# Editing a minibinder against 4-hydroxy-3-methylbut-2-en-1-yl diphosphate synthase

The target was the flavodoxin-dependent enzyme from PVC group bacteria, or possibly one domain of it: MIKRRNTRTVNVGGVLMGGNSPISVQTMTKTHTEDIDATVKQIKALEAAGCNIVRVAVPTIVTAKCLGAIKRQINIPLVADIHFGHHLALEAISQGVDKIRINPGNMKDRKKLEEIIKAAKEKGIPIRIGVNSGSIRDVGIHEELTALMVKTVLQYCEHFESIGFRDIVLSLKASDVPSTLEAYRSIATQCDYPLHLGVTAAGPPSLATIKSAIGIGGLLSEGIGDTLRVSYTGASELEVEAGFDILEALGLYKRRRADLISCPTCGRCEIDLVKIVEQVRHRLPNDKKHLQIAIMGCIVNGPGEAREVDIGIAGGKGFGFLFKKGEKVRKIPEDRMVDELLEEISLMK

The starting design was a 92-residue helical minibinder: HHHDDDLDAVIELAVRAVMSVMAPKNPDYAKKARRRARRVAPKIKDDDDDDEDALDELIQLLVYYYLRDNGDDDDDDIDALARRVRRAIRRQ

Predicted complex (target, then binder):
């Protein structure tokens, strides 16, 4: 059992972060945020994929003014990603986002930064402080860079605290996985703020998945981290899936999904088992994820296994037998197996 | 009329700075960047109280699109690149 780090609890639009709260999975939209219809459509797809929190880019005031309309049409917390513009942060807060992300190193005017903090405090909107090696330019040595990042983040925390603001989440992404691990391990022992985990993603999903599993998963296995985003060059839904895969692999999350039991192949498998399993998993209704479902690739051993579950199919050459609660129901052509199985599932309680 | 001249100057400053820092391989990228900037810039200028804010928004927009065109939407990479672009403008 992983012993989690003790932290403050931060409320992000109803999703609790830190303390004993479940670790949340975040992603970022790939739409142009100001295209409200496209953005809302993508966020609703992310909600259906199980995303807990969504972040959107806010590069201009035009974009910032769209946030309220987006927020009113979605059901998960909305986070605004702010880089330079003090006025963009204020507009995002005014529009009612659930959290903002800023890098205080990009906001040289201390008075303007304090205006953001006070506006967020008044609205009860948490702030993620994100730092990176680019905002900490003068360090050339790996160890000095990490220590400087941690020192800088702690100084920002002291500033926010001096104004009475403690609804803080931290992120410290460095240029590589080892440095990122070192930074998070260091900050974890020096404050009690929730941590947003991520690694700088590079390359295709396969490499980015490995980097994220090592970086994010490594920290989580040590009890470090309270929310995460896996970053891909690709669809945001894959980021959500990978995030939950990491949590599930560590025993930090249990998916509410049907137990899809499939034989590993017995040399008699005559159907495209992998394809059928994937289609069933993808199309299974949310209210049926309590079921045990068996999909077996052979007629010889499959009927025995299918009798032990709520519903199942045992395949033969170009066909399968459907079983419900131990009873053979009917023979189904292979090209109808997924549709017929899902139809029967939809009728079950 | 004067609104259009001021806007063109801010767009060209932002595009030139981004192109100087990014040095993209595609020679037509400057045209793409100008088209993106011109599409949103009138609304940015109308809504902003400060020309420096308008320039910062155009820089963020152009950096954001550049990185997205290259498959990168990481907030820390956007921060880093945008800081380099702002620094390049100050050196002029």
């Amino acid at each position: 059992m992983i012993k989690r780090r003790n932290t403050r609890t931060v409320n992000v639009g109803g999703v609790l972060m830190g303390g004993n709260s479940p670790i949340s999975v975040q992603t970022m939209t790939k739409t142009h945020t100001e295209d409200i219809d496209a953005t809302v459509k993508q966020i609703k797809a992310l909600e259906a994929a199980g995303c807990n929190i969504v972040r959107v880019a806010v590069p201009t005031i035009v974009t910032a003014k769209c946030l309220g309309a987006i927020k009113r049409q979605i059901n998960i917390p909305l986070v605004a990603d702010i880089h330079f513009g003090h006025h963009l942060a204020l507009e995002a807060i005014s529009q009612g986002v659930d959290k903002i992300r800023i890098n205080p190193g990009n906001m040289k005017d201390r008075k303007k930064l304090e205006e953001i903090i006070k506006a967020a405090k008044e609205k009860g909107i948490p702030i993620r402080i994100g730092v990176n090696s680019g905002s900490i330019r003068d360090v050339g040595i790996h160890e000095e860079l990490t220590a400087l990042m941690v020192k800088t983040v702690l100084q920002y925390c002291e500033h926010f605290e001096s104004i009475g603001f403690r609804d803080i989440v931290l992120s410290l992404k460095a240029s590589d996985v080892p440095s990122t691990l070192e930074a998070y391990r260091s900050i974890a022992t020096q404050c009690d703020y929730p941590l947003h985990l991520g690694v700088t993603a590079a390359g295709p999903p396969s490499l980015a998945t490995i980097k994220s599993a090592i970086g994010i998963g490594g920290l989580l296995s040590e009890g470090i981290g309270d929310t995460l985003r896996v970053s891909y060059t690709g669809a945001s839904e894959l980021e959500v899936e990978a995030g939950f895969d990491i949590l599930e692999a560590l025993g930090l999350y249990k998916r509410r999904r049907a137990d899809l039991i499939s034989c590993p192949t017995c040399g008699r498998c005559e159907i495209d088992l992998v394809k059928i399993v994937e289609q069933v998993r993808h199309r299974l209704p949310n209210d049926k994820k309590h079921l045990q479902i068996a999909i077996m690739g052979c007629i010889v051993n499959g009927p025995g296994e299918a009798r032990e579950v709520d519903i199942g199919i045992a395949g033969g050459k170009g066909f399968g037998f459907l079983f419900k609660k131990g009873e053979k129901v009917r023979k189904i052509p292979e090209d109808r197996m997924v549709d017929e199985l899902l139809e029967e599932i939809s009728l079950m309680k | 009329h004067h609104h259009d001249d001021d806007l063109d100057a801010v767009i060209e400053l932002a595009v030139r700075a981004v192109m100087s820092v990014m040095a993209p391989k595609n020679p037509d990228y400057a045209k793409k960047a100008r088209r993106r900037a011109r599409r949103v810039a009138p609304k940015i200028k109308d809504d902003d109280d400060d020309d420096e804010d308008a320039l910062d928004e155009l820089i963020q927009l152009l950096v954001y699109y550049y990185l997205r065109d290259n498959g990168d939407d990481d907030d820390d990479d956007i921060d880093a690149l945008a800081r380099r672009v702002r620094r390049a403008i100050r050196r002029q």

On one side of the target's site, P59, T60, I61, V62, H83, F84 and H87 offered rings and nonpolar surface, with H32 and E34 nearby. The other side held the basic K30, R55, R101, R128, K173 and R229, mixed with the acidic D81 and E239.

Every structure and outcome here was computed rather than measured. Each mutant was built on and compared with the baseline, the best design up to that point.

## Mutant 1: A82I

Predicted affinity increased after A82I. In binder helix 4, alanine had touched only the target's F84, while isoleucine reached H83 too, probably burying more ring surface. The edit entered the baseline.

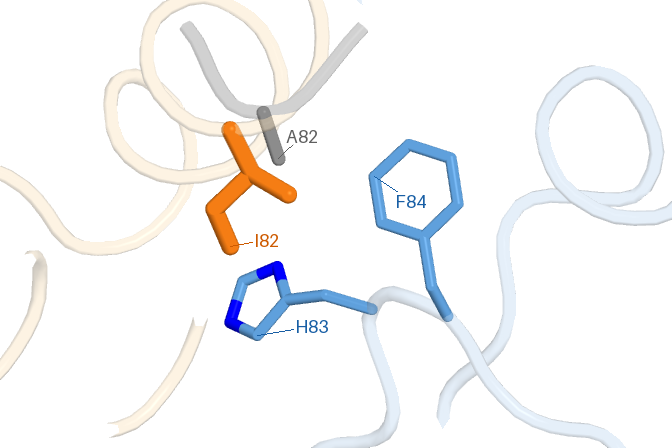
A82I beside target H83 and F84, with the old side chain gray, the new one orange and target residues blue. These views use one predicted model apiece and draw its polar contacts as dashes; the text counts only contacts that most of the models share.

## Mutant 2: D53N, D72L, D75N and D77Y

Modelled binding hardly moved after D53N, D72L, D75N and D77Y. Binder residue 53 still lay against target H87, and residues 72 and 77 had little contact either way. D75N gave up salt bridges to target R55 and R229 but removed a negative charge near target D81, effects that may have cancelled. The baseline stood.

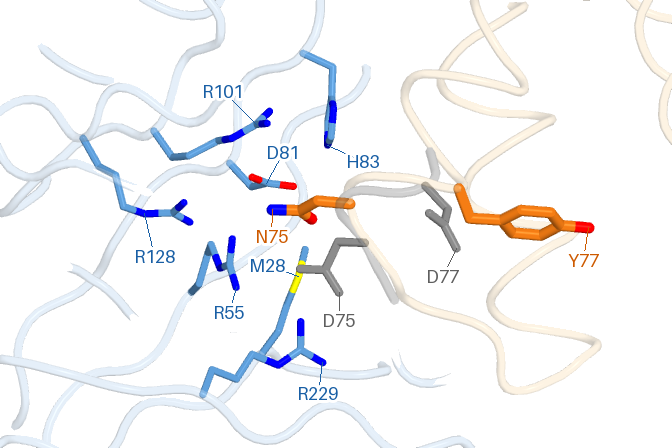
D75N and D77Y, with target R55, D81, H83 and R229.

## Mutant 3: L61Y

L61Y tightened the binder's predicted hold. In helix 3, leucine had met only target T60. Tyrosine spread onto the target's P59 and hydrogen-bonded to its H32 and E34, suggesting that a ring with a polar tip suited this mixed surface. It was carried forward.

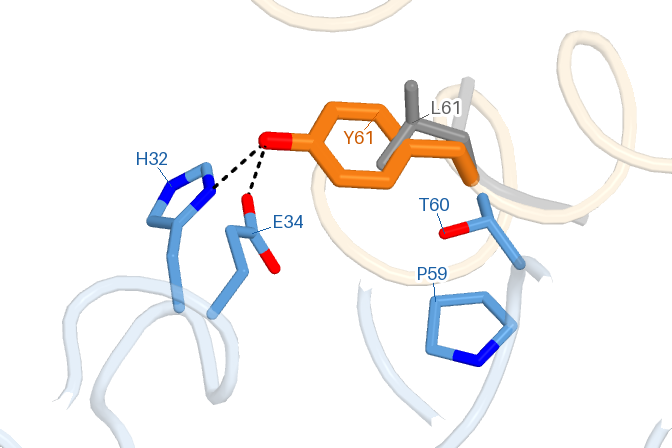
L61Y with target H32, E34, P59 and T60.

## Mutant 4: E57N

E57N brought a steep decline in predicted affinity. The helix 3 glutamate had nestled among the target's T60, I61, H87 and L88, hydrogen-bonding to H87 and the I61 backbone. The shorter asparagine kept only the H87 bond, so losing the backbone anchor and its surrounding contacts was a likely cause. The edit was dropped.

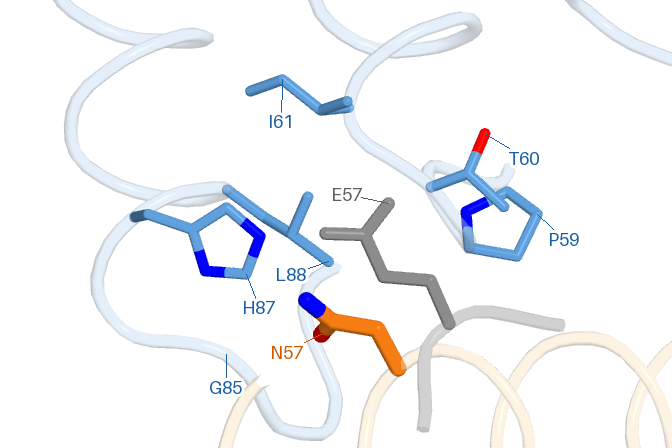
E57N with target T60, I61, H87 and L88.

## Mutant 5: I44L and Q60M

Together, I44L and Q60M destabilized the modelled complex. Binder residue 44, in helix 2, still touched target T60. In helix 3, methionine stayed against target P59 and F84 but could not reproduce glutamine's hydrogen bonds to their backbones. That loss plausibly mattered, although neither edit was tested alone. Both were discarded.

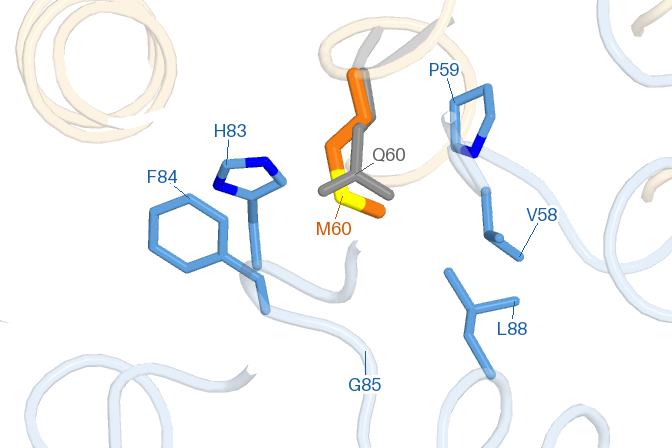
Q60M with target P59, H83 and F84.

## Mutant 6: V40M, D47E, D56Q and D75E

Computed affinity rose above the baseline with V40M, D47E, D56Q and D75E. Each edit lengthened a side chain. In helix 2, M40 reached target E34 and V62, while E47 lay against target I61 and K65 without the earlier salt bridge. In helix 3, Q56 found target F84. In helix 4, E75 bridged to target R55 and R128 in place of R101. Extra reach may have helped, but no single edit could be credited. All four were kept.

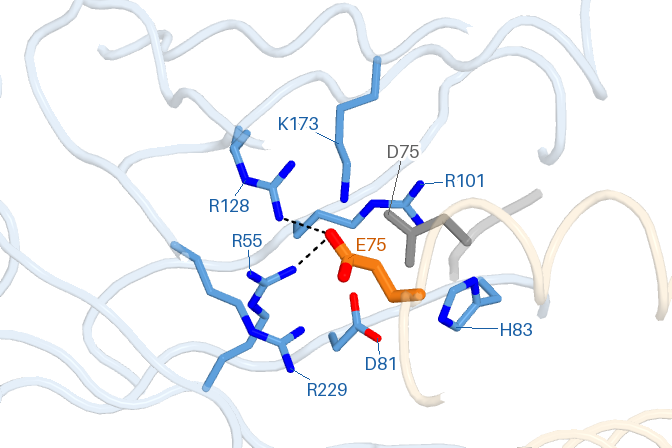
D75E with target R55, D81, R101 and R128.

## Mutant 7: Y61V

Per the model, binding fell sharply after Y61V. Valine only grazed target P59 and T60 and could not hydrogen-bond to target H32, and binder M40 lost its contacts too. Like the earlier leucine, it seemed too small to span this surface. Tyrosine stayed.

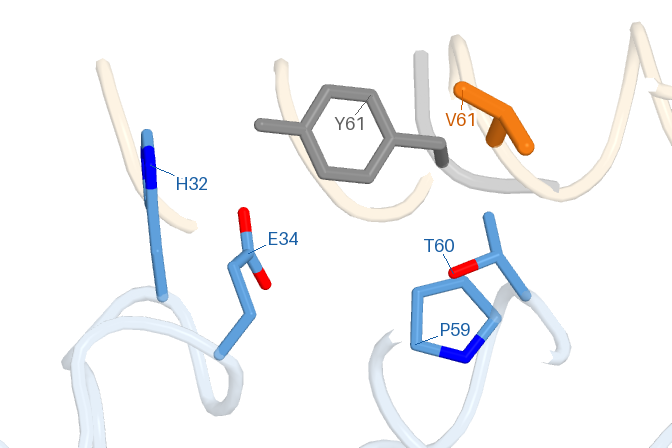
Y61V with target H32, E34, P59 and T60.

## Mutant 8: H2F and D73S

With H2F and D73S, the predicted hold was about as tight as before. Binder residue 2 made no lasting contact in either form. In the loop before helix 4, D73S traded salt bridges to target K30 and R229 for a hydrogen bond to the target's Y232 backbone. Relief from repulsion by target E239 may have offset the loss. Neither edit was retained.

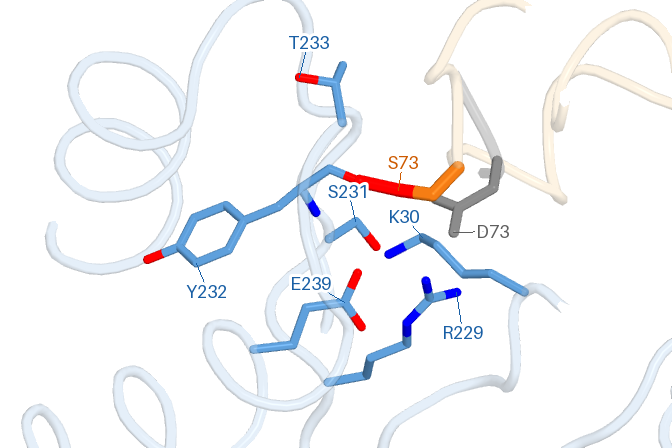
D73S with target K30, R229, Y232 and E239.

## Mutant 9: E47Q, Q60N, G71N and D79E

E47Q, Q60N, G71N and D79E produced no real departure from the baseline's predicted affinity. Binder Q47 kept the same neighbours, N71 added contact with target T233, and E79 preserved the polar network with target H83, R101, N103, N106 and N132. Unlike methionine, binder N60 retained the hydrogen bonds to the target's P59 and F84 backbones, which may explain why it was tolerated. The baseline was unchanged.

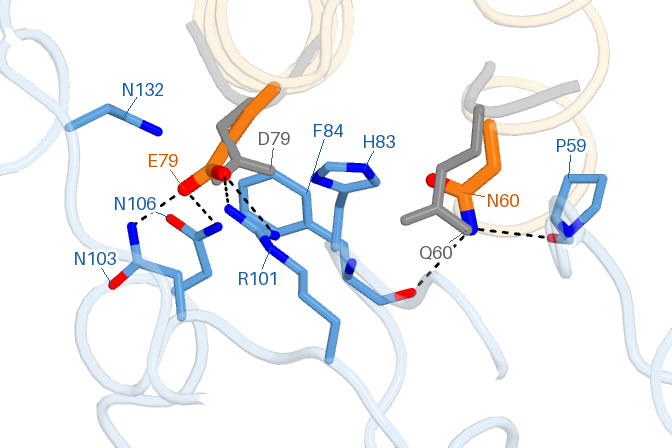
D79E and Q60N, with target P59, H83, F84, R101 and N106.

## Mutant 10: E57I and I78V

E57I and I78V greatly destabilized the predicted complex. In helix 4, V78 still touched target H83. Isoleucine at binder position 57, however, could not hydrogen-bond to target H87 or the I61 backbone, and binder M40, I44 and Y61 each lost contact area. E57I was the likelier cause, though the pairing left that unproven. Both edits were dropped.

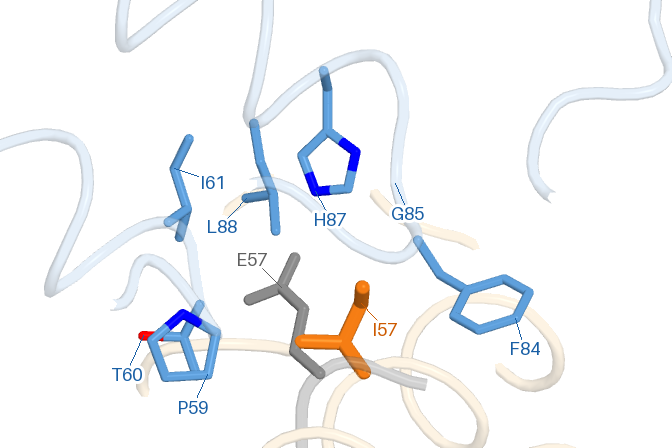
E57I with target T60, I61, H87 and L88.

## Mutant 11: E57N

When E57N was tried on the current baseline, predicted affinity was roughly maintained. This time asparagine kept the contact with target T60 and the bond to the target's I61 backbone, both lost in mutant 4. The edits adopted in between may have helped seat the shorter side chain. With no clear gain, glutamate remained.

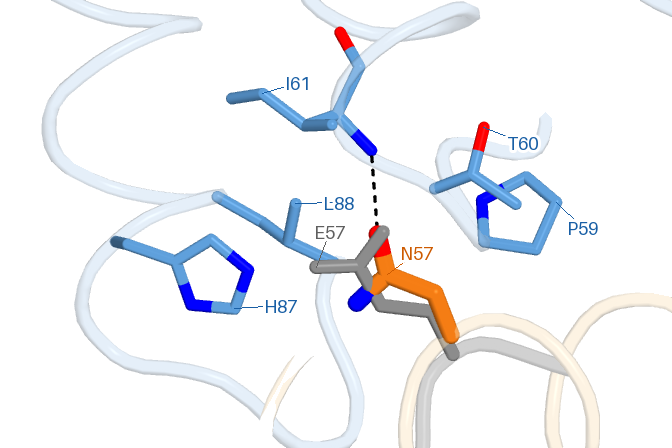
E57N with target P59, T60, I61 and H87.

## Mutant 12: R68F and D73S

Modelled binding moved upward after R68F and D73S. In helix 3, arginine had hydrogen-bonded to the backbones of target T29 and K30, whereas phenylalanine rested against target K30, T31 and A57. Binder S73 touched target M28 and K30 and hydrogen-bonded to target R229, while binder Y64 gained contacts with target P59, D81 and H83.

Since D73S had brought no gain in mutant 8, the new ring probably contributed, alone or in cooperation with serine. Both edits joined the baseline.

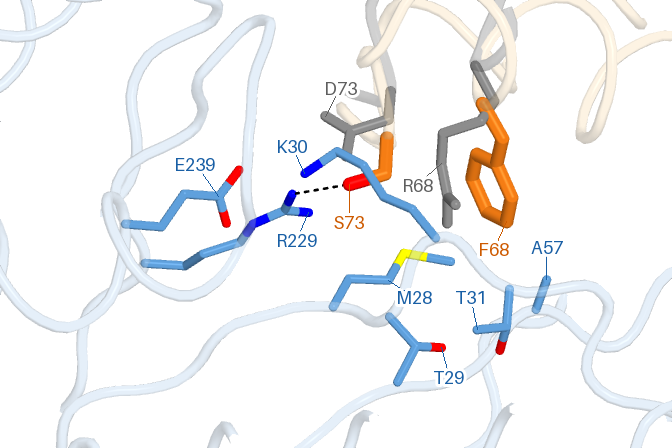
R68F and D73S, with target M28, K30, T31, A57 and R229.

## Mutant 13: E57N

On this new baseline, E57N left the predicted hold neither clearly tighter nor looser. Asparagine lost target H87 but kept target T60 and the I61 backbone bond. This was the reverse of mutant 4, suggesting that the backbone anchor mattered more than the histidine. The edit was not adopted.

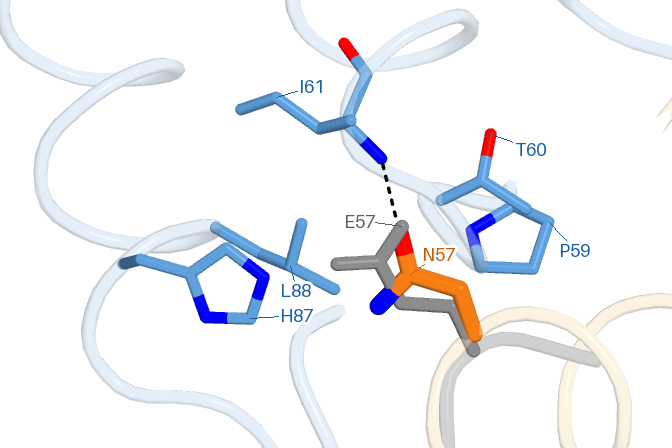
E57N with target T60, I61, H87 and L88.

## Mutant 14: D72I

D72I made no appreciable difference to computed affinity. The loop aspartate had only brushed target K30 and Y232. Isoleucine settled against target T233, apparently too peripheral a contact to matter, and aspartate stayed.

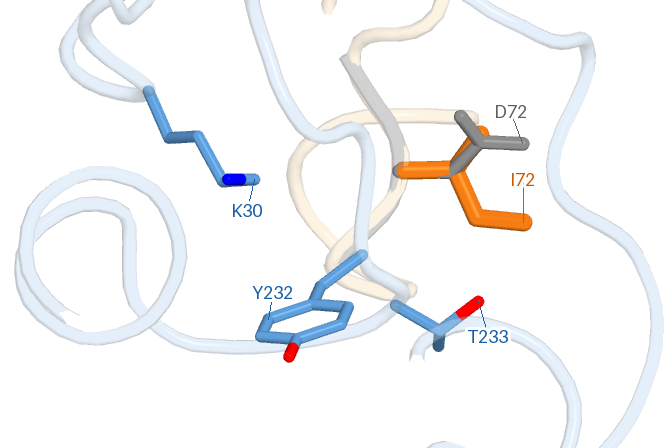
D72I with target K30, Y232 and T233.

## Mutant 15: R86M

R86M left the modelled complex about as stable as the baseline. The helix 4 arginine had leaned on target F84, and methionine lost that contact. Other binder residues still covered the ring, perhaps making arginine dispensable. The edit was set aside.

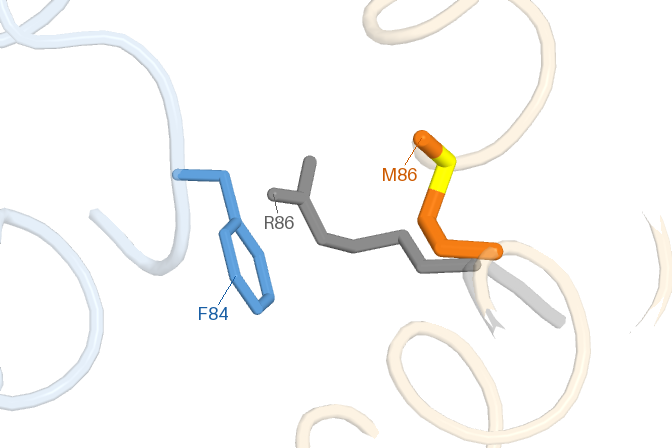
R86M with target F84.

## Mutant 16: R36H

Predicted affinity held roughly steady following R36H. Arginine in helix 2 had rested on target H32, which the shorter histidine scarcely reached, so that contact seemed to contribute little. The baseline stood.

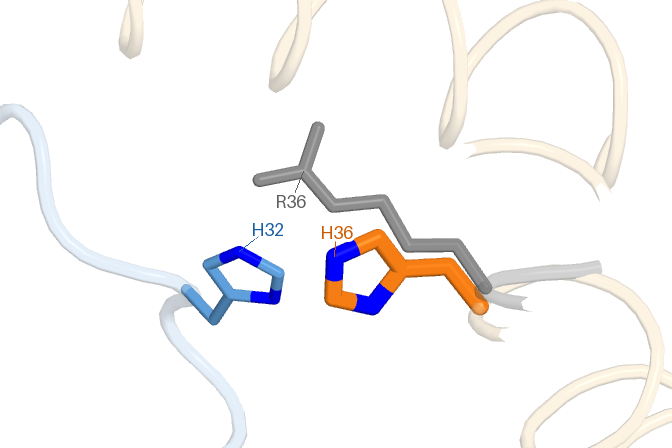
R36H with target H32.

## The final design

Mutant 12 was the best overall, carrying V40M, D47E, D56Q, L61Y, R68F, D73S, D75E and A82I. It was predicted to bind far better than the starting design, with a confidently modelled interface.

Its sequence was: HHHDDDLDAVIELAVRAVMSVMAPKNPDYAKKARRRARRMAPKIKDEDDDDEDALQELIQYLVYYYLFDNGDSDEDDIDALIRRVRRAIRRQ

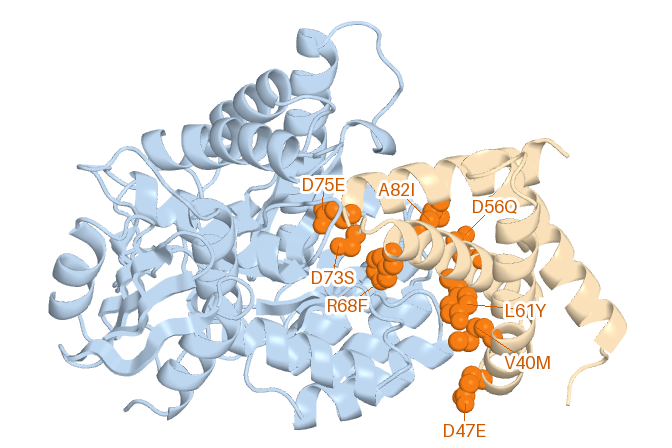
The final complex, with the target pale blue, the binder pale orange and side chains that differ from the start as orange spheres.

## What this target wants from a binder

The predictions favored larger side chains against the target's rings. The clearest cases were tyrosine at binder position 61, over target P59 and T60, and isoleucine at 82, against target H83 and F84. Binder F68 with S73 was favored as a pair, and M40, E47, Q56 and E75 as a group.

They also favored polar side chains that reached the target's backbone. At binder position 57, glutamate did so consistently and asparagine only in later baselines, while glutamine or asparagine served at 60. Acidic residues at binder positions 75 and 79 paired with the basic cluster, although a mutant lacking the charge at 75 fared about as well.

The changes to avoid, by these predictions, were shrinking binder residue 61 and, less certainly, putting nonpolar side chains at 57 or 60. The edits tried at binder positions 36, 72 and 86 made little difference.